Scientist: The target is a carrier domain-containing protein from Paenibacillus, possibly one domain of it: MMDSKIFEIIKDVVNSYLLELDQVVVIESEVIYGNNKIEYALSSDEYMASISILQNLTYDFFVLDIESETAIVSKTEQFKEIDELFCDLKVDIASFANFKK
The starting binder is a 94-residue minibinder: SAAEEAVRKYRRILDTFKELTEDVESEEWEEAVEAAEEALEEAEEAGDEGKKELMEELVEIIQTLAREMHDELPPEASVYVAGLAYVAKKAAEA

The two are predicted to dock like this:
């Protein structure tokens, strides 16, 4: 995949999945860097997450605990298929939504 | 106060962010970090409204340049930038 259509698909998946969650997760920012990557900042309670997804399906997921001021999740994966990425993305967002102080 | 606590969290997150980005070879980046540090030092001494204003200025400086230089920063830096913005937002809402 080599165009911005992948990023529109990702937008749809993220937005739809957030609506399914019992916990409130807020998209603080959503930035598309040309044809390079899409980046999210998500918040839930006292946690921030960043998600980066590149055209080549490199997936970065980090969680910062605002109270301890440290990153508590640090994950980078390379996927061959976008559906595999979406599986991980949903698991990671669900886990993030359930972090507790 | 909520503003005082926010500035303390901001300080710690900014310090970690500076460590993560210390190898970035850009005068523009170094100047932005220095400006952010100066504003934070002023915020530590300001009253609550001043703290809120200075944290917003800090976030704008860091977010703007981090987005311009997104491919030169380590990926973990983005969550700290997001954290700085979030702390400032929560303090303003309190």
């Amino acid at each position: 995949m080599m165009d911005s259509k992948i990023f529109e698909i990702i937008k749809d998946v993220v937005n739809s999945y957030l609506l399914e969650l019992d916990q409130v997760v807020v998209i603080e920012s959503e930035v598309i860097y040309g044809n390079n990557k899409i980046e999210y900042a998500l918040s839930s309670d006292e946690y921030m997450a960043s998600i980066s997804i590149l055209q080549n399906l490199t997936y970065d997921f980090f969680v910062l605990d605002i109270e301890s001021e440290t990153a508590i999740v640090s994950k980078t994966e390379q996927f061959k298929e976008i559906d595999e990425l979406f599986c991980d993305l949903k698991v990671d967002i669900a886990s993030f939504a359930n972090f507790k102080k | 106060s909520a503003a005082e606590e926010a500035v303390r969290k901001y300080r710690r997150i900014l310090d970690t962010f500076k460590e993560l980005t210390e190898d970035v070879e850009s005068e523009e980046w170094e100047e932005a970090v220095e400006a952010a540090e100066e504003a934070l030092e002023e915020a530590e001494e300001a009253g609550d409204e001043g703290k809120k204003e200075l944290m917003e200025e800090l976030v704008e400086i860091i977010q703007t340049l981090a987005r311009e230089m997104h491919d030169e920063l380590p990926p973990e830096a983005s969550v700290y930038v997001a954290g700085l913005a979030y702390v400032a937002k929560k303090a303003a809402e309190a």
Where on the target does it sit?

Colleague: Mostly on strands. The target offers an apolar patch, including Met48, Phe62, Val63, Leu64 and, in a loop, Ile66. The same site has acidic residues (Glu28, Glu39, Glu46, Glu67, Glu69), plus Tyr33 and Lys37. In the starting model, binder helix 4 supplies Val79, Tyr80 and Tyr86 to the apolar part, while Arg12 on helix 1 forms a salt bridge with target Glu69. Structures and binding effects alike are computed, not measured, and any of them may be mistaken.

Scientist: The first mutant is D15E + A88Y, on helices 1 and 4 of the binder. Neither Asp15 nor Ala88 has a steady contact with the target. What happens?

Colleague: It is a better predicted binder than the start, so it becomes the reference. Glu15 and Tyr88 don't touch the target either. The one new contact is elsewhere: binder Lys9 gains a salt bridge with target Glu69. That may help, since the charges are opposite, but the contacts don't really explain the gain or divide it between the edits.

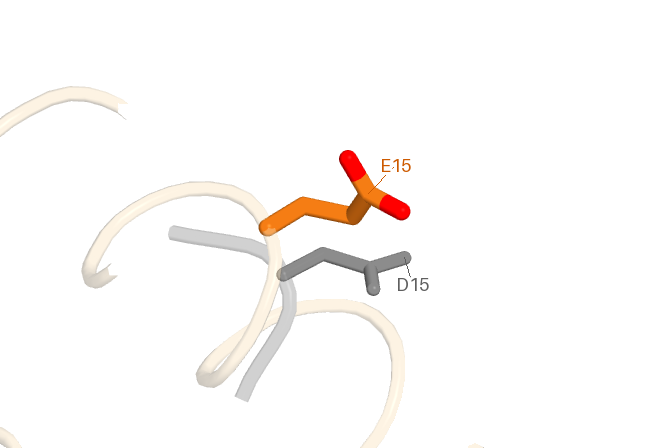
Close-up of D15E, with the old side chain gray and the new one orange; target residues are blue in these views, but none is close enough to be drawn here. Only one of the repeated predictions is pictured each time, with dashes for its possible hydrogen bonds; the discussion ignores those that don't recur across predictions.

Scientist: Now I13M + V33I. Ile13, on helix 1, packs against target Glu69; Val33, on helix 2, touches nothing on the target.

Colleague: Predicted binding is about level, and the reference stays. Met13 keeps the Glu69 contact and Ile33 remains out of reach. Around them, His70 gains hydrogen bonds to Asn36 and, through its backbone, to Lys37, while Ser78 trades its hydrogen bond to Ser50 for one to Glu39. One apolar side chain replaces another at each site, which probably explains why so little changes.

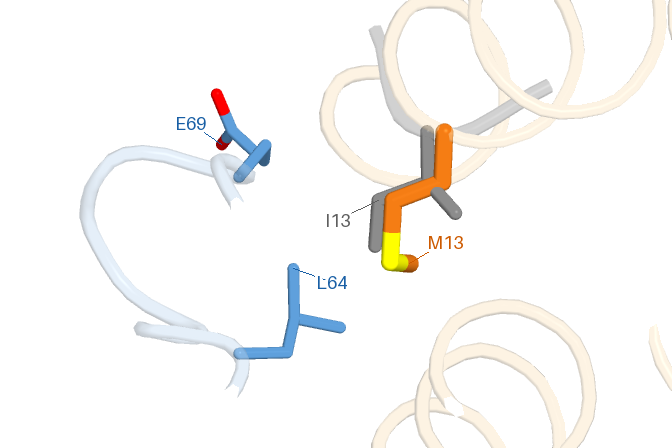
Close-up of I13M, with target residues Leu64 and Glu69.

Scientist: Same position, different residue: I13L + A92V. Ile13 still packs on Glu69, and Ala92, on helix 4, has no target contact.

Colleague: This mutant outperforms the reference in silico and replaces it. Leu13 packs on target Leu64 as well as Glu69, whereas Val92 stays clear of the target. Ser78 again switches from Ser50 to Glu39. An apolar side chain meeting Leu64 is a plausible source of the gain, though A92V comes along with it and could contribute.

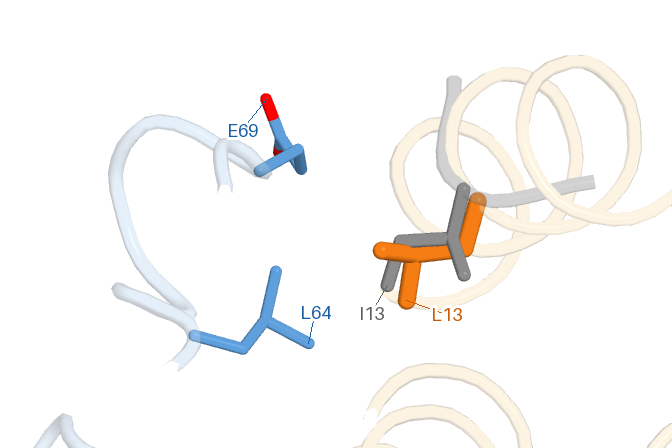
Close-up of I13L, with target residues Leu64 and Glu69.

Scientist: E5K + K9T stays on helix 1. Glu5 sits near target Glu67, like charge near like. Lys9 is busier: a hydrogen bond to the backbone of Ile66 and Glu67, packing on Ile66 and Glu69, and a salt bridge with Glu69.

Colleague: No clear change in predicted binding, so the reference is kept. Lys5 makes no steady contact, and Thr9 retains only packing on Glu69. Tyr86 also loses its packing on Ile66. Removing the like-charge pair at position 5 may offset what Lys9 gives up, but the pair of edits can't show that.

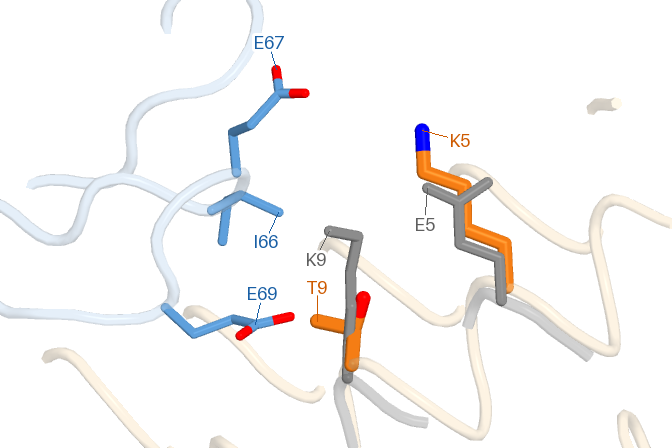
Close-up of E5K and K9T, with target residues Ile66, Glu67 and Glu69.

Scientist: What about V79H + Y80W, in helix 4? Val79 packs on Met48, Ala49, Ser50, Phe62, Val63 and Leu64, and its neighbor Tyr80 packs on Leu64 and Ala71.

Colleague: It is a far poorer predicted binder, and the reference is unchanged. The model can't place either His79 or Trp80 with confidence, so there are no new contacts to interpret. A polar histidine in place of valine suits that mostly apolar surface badly, which may be part of the trouble. How much Trp80 adds is unknown.

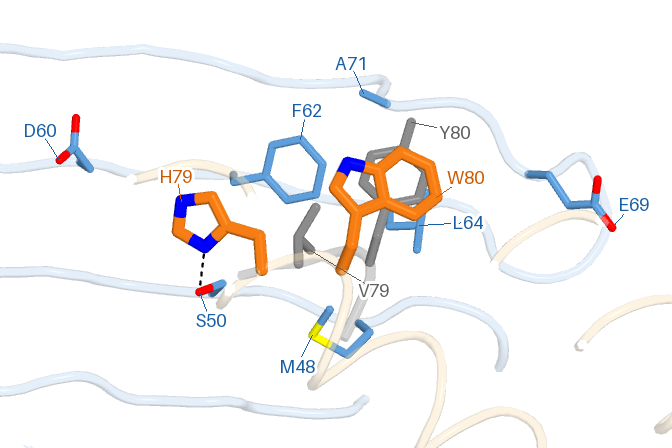
Close-up of V79H and Y80W, with target residues including Met48, Phe62, Leu64 and Ala71.

Scientist: R67E + E76L next. Arg67, on helix 3, packs on target Tyr33; Glu76, on helix 4, packs on Phe62.

Colleague: The mutant underperforms in silico, by a plain margin, and is set aside. Glu67 makes only slight contact with Tyr33, while Leu76 still packs on Phe62. Ser78 returns to Ser50 from Glu39. The weakened contact at Tyr33 is the likelier cost, since Phe62 stays covered, but the two edits aren't separated.

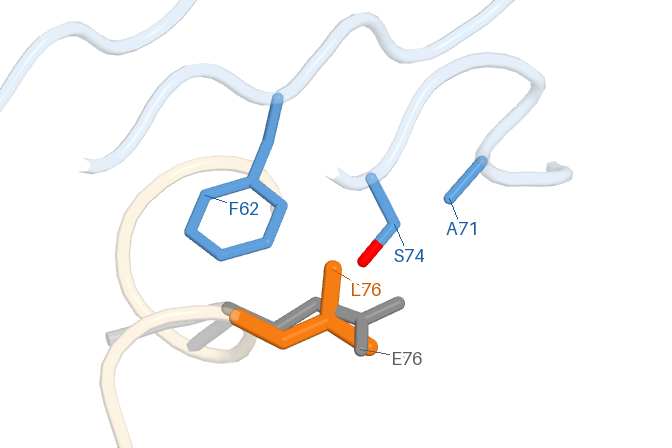
Close-up of E76L, with target residues Phe62, Ala71 and Ser74.

Scientist: And E5V + E76D? Glu5 is the residue near like-charged Glu67, and Glu76 packs on Phe62.

Colleague: Roughly equal to the reference, which therefore stands. Val5 has no steady contact, and Asp76 still packs on Phe62. Lys9 loses its packing on Ile66, and Ser78 is back on Ser50 instead of Glu39. Asp76 keeps both the negative charge and the Phe62 contact, so a small effect there is reasonable.

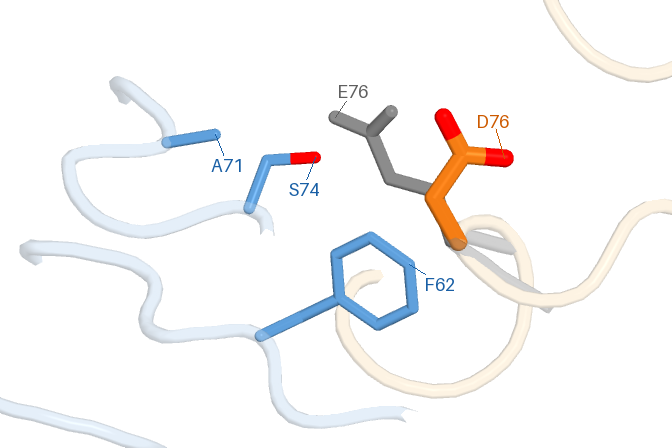
Close-up of E76D, with target residues Phe62, Ala71 and Ser74.

Scientist: Back to helix 1 with R12M + L13F. Arg12 packs on Glu69 and forms a salt bridge with it; Leu13 packs on Leu64 and Glu69.

Colleague: Predicted binding drops a long way, and the reference holds. Met12 still packs on Glu69 but, being uncharged, has no salt bridge. Phe13 reaches Leu64, Glu69 and also Ile66. So an added apolar contact doesn't rescue the mutant. The lost charge pairing and the bulkier ring are both candidates for the damage.

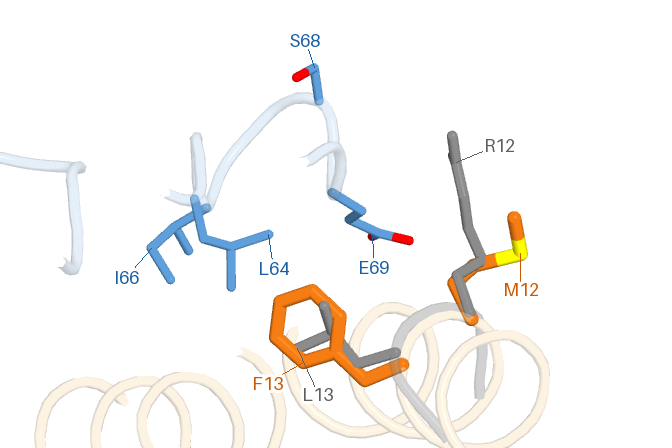
Close-up of R12M and L13F, with target residues Leu64, Ile66, Ser68 and Glu69.

Scientist: R67E + V79E puts two acids in. Arg67 packs on Tyr33, and Val79 covers the stretch from Met48 to Ser50 and from Phe62 to Leu64.

Colleague: Far poorer in the predictions, so nothing carries forward. Neither glutamate gets a confident placement. A negative charge at position 79 would face a largely apolar surface, an unfavorable match that probably matters here, though Glu67 may add to the loss.

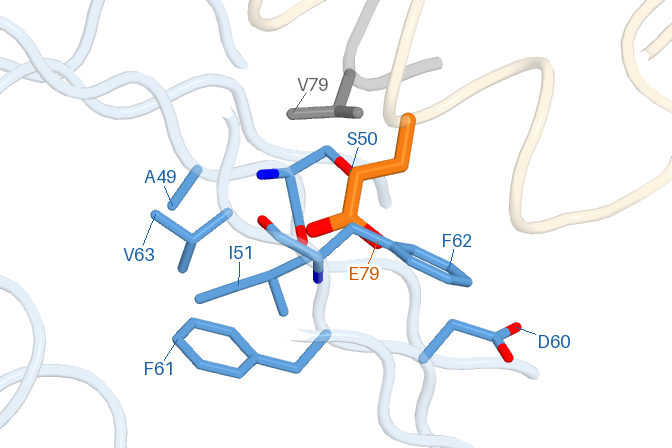
Close-up of V79E laid onto the earlier design's pose, with target residues including Ala49, Ser50, Phe62 and Val63.

Scientist: R12H + R67W changes both arginines. Arg12 has its salt bridge and packing with Glu69, and Arg67 its packing on Tyr33.

Colleague: The computed result is on a par with the reference, which remains in place. His12 keeps packing on Glu69 and hydrogen-bonds to it, but the salt bridge is gone. Trp67 packs on Val31 as well as Tyr33. The wider aromatic contact may make up for the weaker pairing at Glu69. Ser78 moves from Glu39 to Ser50 once more.

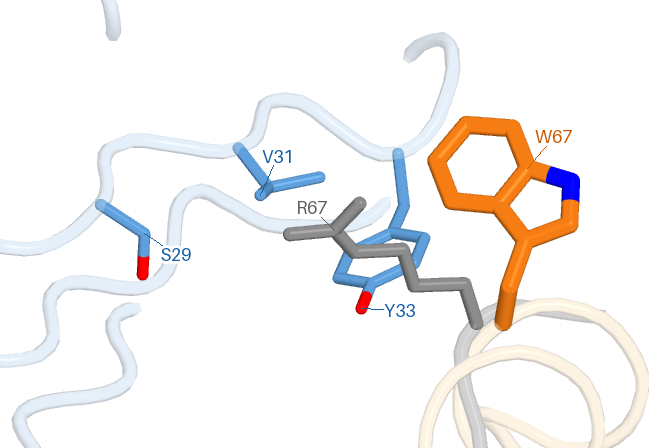
Close-up of R67W, with target residues Ser29, Val31 and Tyr33.

Scientist: Try R67V + Y80M. Arg67 packs on Tyr33; Tyr80 packs on Leu64 and Ala71.

Colleague: This one is predicted to diminish binding severely, and the reference stays put. Val67 still packs on Tyr33. Met80 holds Leu64 but loses Ala71, and Lys9 loses its contacts with Ile66. Ser78 swaps Glu39 for Ser50. Methionine lacks tyrosine's aromatic ring and hydroxyl, a likely handicap at position 80, though Val67 can't be cleared of blame.

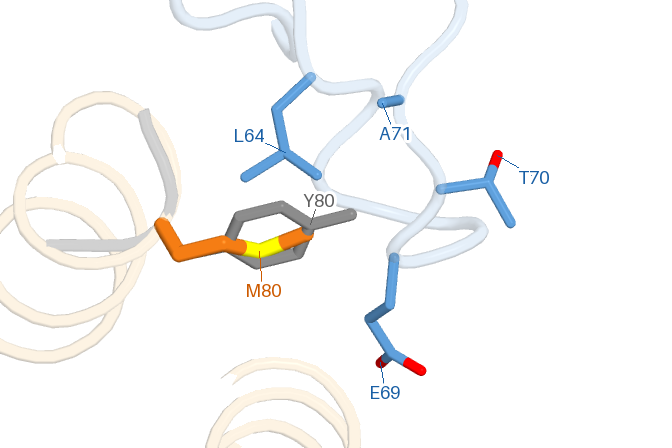
Close-up of Y80M, with target residues Leu64, Glu69, Thr70 and Ala71.

Scientist: L13Y + E76Y brings in two tyrosines. Leu13 packs on Leu64 and Glu69, Glu76 on Phe62.

Colleague: A much poorer predicted binder; the reference survives. Yet Tyr13 keeps both old contacts and adds a hydrogen bond to the backbone of Ile66, and Tyr76 still packs on Phe62. His70 and Ser78 gain hydrogen bonds to Asn36 and Ser50. Against that, Lys9 loses its Ile66 contacts and its packing on Glu69. The bulk of Tyr13 may crowd Lys9, but Tyr76 could matter too.

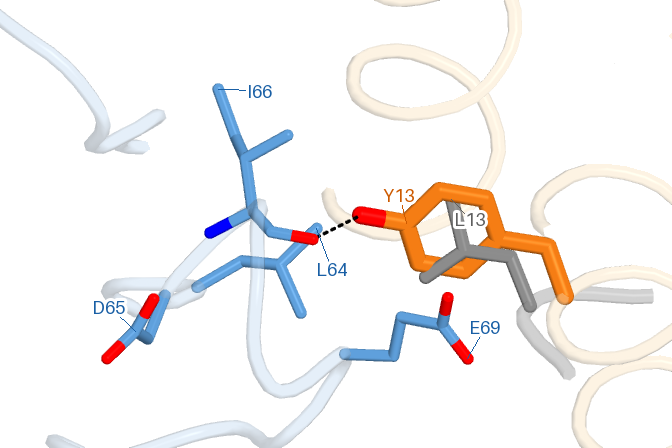
Close-up of L13Y, with target residues Leu64, Asp65, Ile66 and Glu69.

Scientist: H70L + S78K, then. His70, in the loop before helix 4, packs on Tyr33 and Lys37; Ser78 hydrogen-bonds to Glu39.

Colleague: Much weaker by prediction, so the reference doesn't move. Leu70 packs on Tyr33, and its backbone hydrogen-bonds to Lys37. Lys78 packs on Glu39 and forms a salt bridge with it, but also lies close to Lys37. Repulsion between those two lysines may outweigh the new bridge, with the share due to Leu70 unresolved.

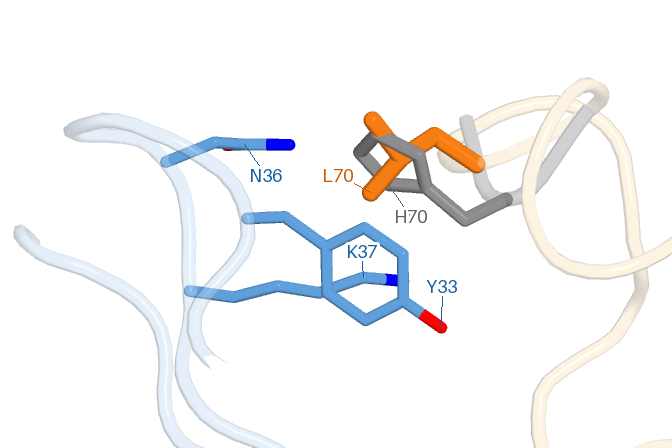
Close-up of H70L, with target residues Tyr33, Asn36 and Lys37.

Scientist: A82W + G83I enlarges two small residues on helix 4. Ala82 lightly touches Ala41 and Met48, and Gly83 lightly touches Met48, Leu64 and Ile66.

Colleague: The mutant falls far below the reference in silico and is dropped. Trp82 packs on Ser29 and Ala41, Ile83 on Met48 and Leu64. Meanwhile Lys9 loses its packing on Glu69, Leu13 on Leu64 and Pro75 on Phe62, although the His70 backbone gains a hydrogen bond to Lys37. The added bulk probably disturbs the fit of the surrounding residues.

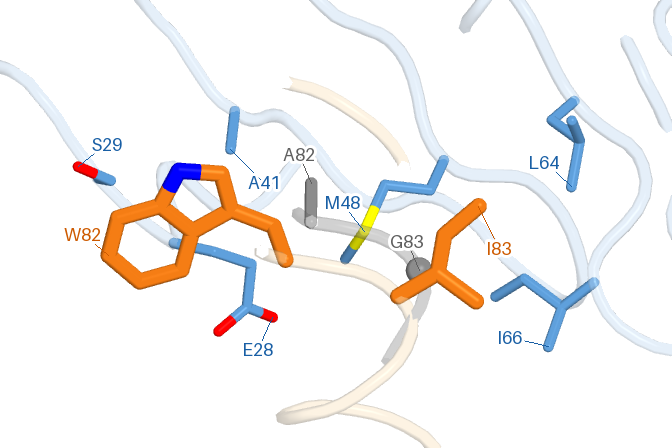
Close-up of A82W and G83I, with target residues including Ser29, Ala41, Met48 and Leu64.

Scientist: V79H + K89H puts histidine at position 79 with a different partner. Val79 has its broad apolar contact, and Lys89, further along helix 4, forms a salt bridge with Glu28.

Colleague: Again far poorer as a predicted binder, and again the reference is retained. Neither histidine has a confident placement. The polar replacement for Val79 remains a reasonable suspect, but a weaker positive charge opposite Glu28 could also contribute.

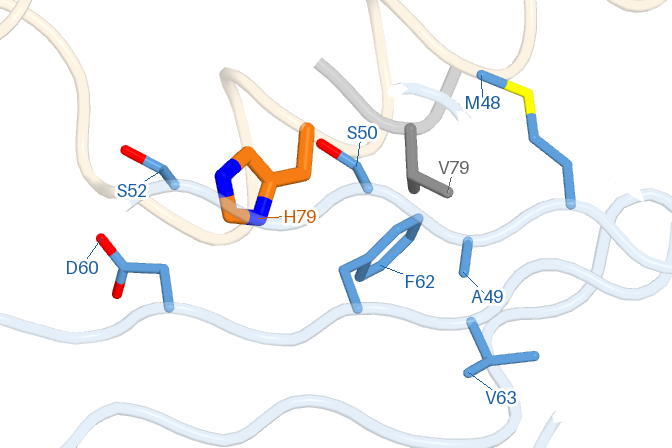
Close-up of V79H, with target residues including Met48, Ser50, Phe62 and Val63.

Scientist: Does an apolar replacement fare differently? V79M + A82R: Val79 packs on the same six residues, and Ala82 lightly touches Ala41 and Met48.

Colleague: No, the predicted loss is large here too, and the reference stays. Met79 packs on Phe62, Val63, Leu64 and Ala71, but not on Met48, Ala49 or Ser50. Arg82 packs on Ala41 and forms a salt bridge with Glu39. Lys9 loses its salt bridge with Glu69 and its Ile66 contacts. Both new side chains are larger than the old ones, so crowding is a fair guess.

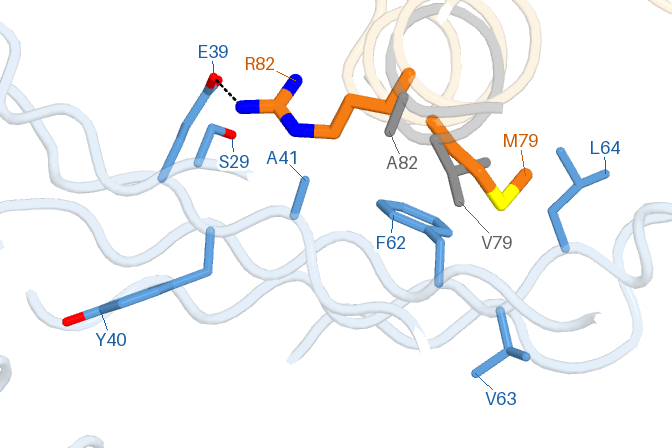
Close-up of V79M and A82R, with target residues including Glu39, Ala41, Phe62 and Leu64.

Scientist: Y10M + W29R lies on helices 1 and 2. Neither Tyr10 nor Trp29 has a steady target contact.

Colleague: It is predicted to boost binding, and it takes over as the reference. Met10 and Arg29 don't touch the target. The His70 backbone gains a hydrogen bond to Lys37, but that same bond appears in mutants that are level or far poorer, so it explains little. The contacts leave this gain open.

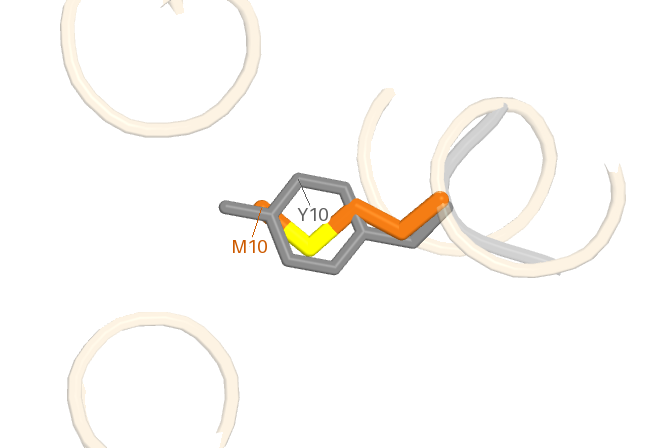
Close-up of Y10M; no target residue is close enough to be drawn.

Scientist: Which design comes out best overall?

Colleague: That last mutant, combining D15E, A88Y, I13L, A92V, Y10M and W29R. It is a far better predicted binder than the start, with a confidently modelled interface: SAAEEAVRKMRRLLETFKELTEDVESEEREEAVEAAEEALEEAEEAGDEGKKELMEELVEIIQTLAREMHDELPPEASVYVAGLAYVYKKAVEA

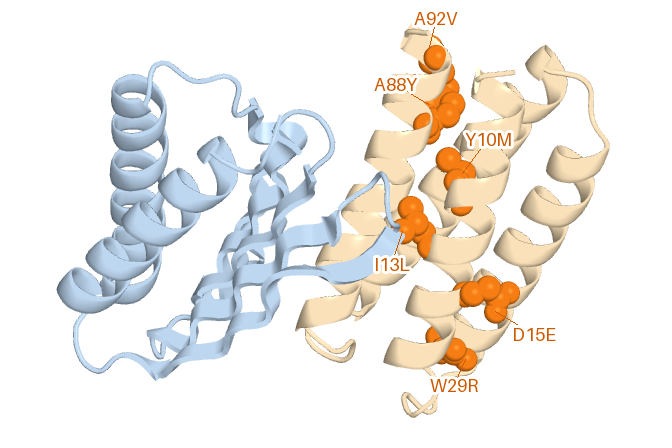
The whole final complex, target pale blue and binder pale orange, with the side chains that differ from the start as orange spheres.

Scientist: So what does this target want from a binder?

Colleague: The predictions favor a compact apolar residue at the center of helix 4. Val79 covers Met48 through Ser50 and Phe62 through Leu64, and every mutant replacing it, with histidine, glutamate or methionine, is far poorer, though always alongside a second edit. Tyr80 beside it looks worth keeping for Leu64 and Ala71, since the tryptophan and methionine mutants both fall far. Ala82 and Gly83 are best left small.

Scientist: And helix 1?

Colleague: Leucine at position 13 is favored, against Leu64 and Glu69. Methionine in place of the original isoleucine changes little, while phenylalanine and tyrosine appear only in far poorer pairs. Basic residues suit the target's acids: Lys9 and Arg12 face Glu69, Lys89 faces Glu28 and Lys90 faces Glu46. Yet the mutants carrying K9T or R12H hold level, so no single bridge is shown to be essential.

Scientist: What about the edges?

Colleague: At position 67, arginine or tryptophan can cover Tyr33; glutamate appears only in poorer mutants, and valine is unresolved. At position 76, glutamate or aspartate is the safer choice beside Phe62. A lysine at position 78 is a risk near Lys37. Pro75, Tyr86 and Val87 also touch the target but are never varied, so only their contacts speak for them. Finally, two of the three gains come from edits without target contact, so positions away from the interface deserve testing too, even where the reason stays unknown.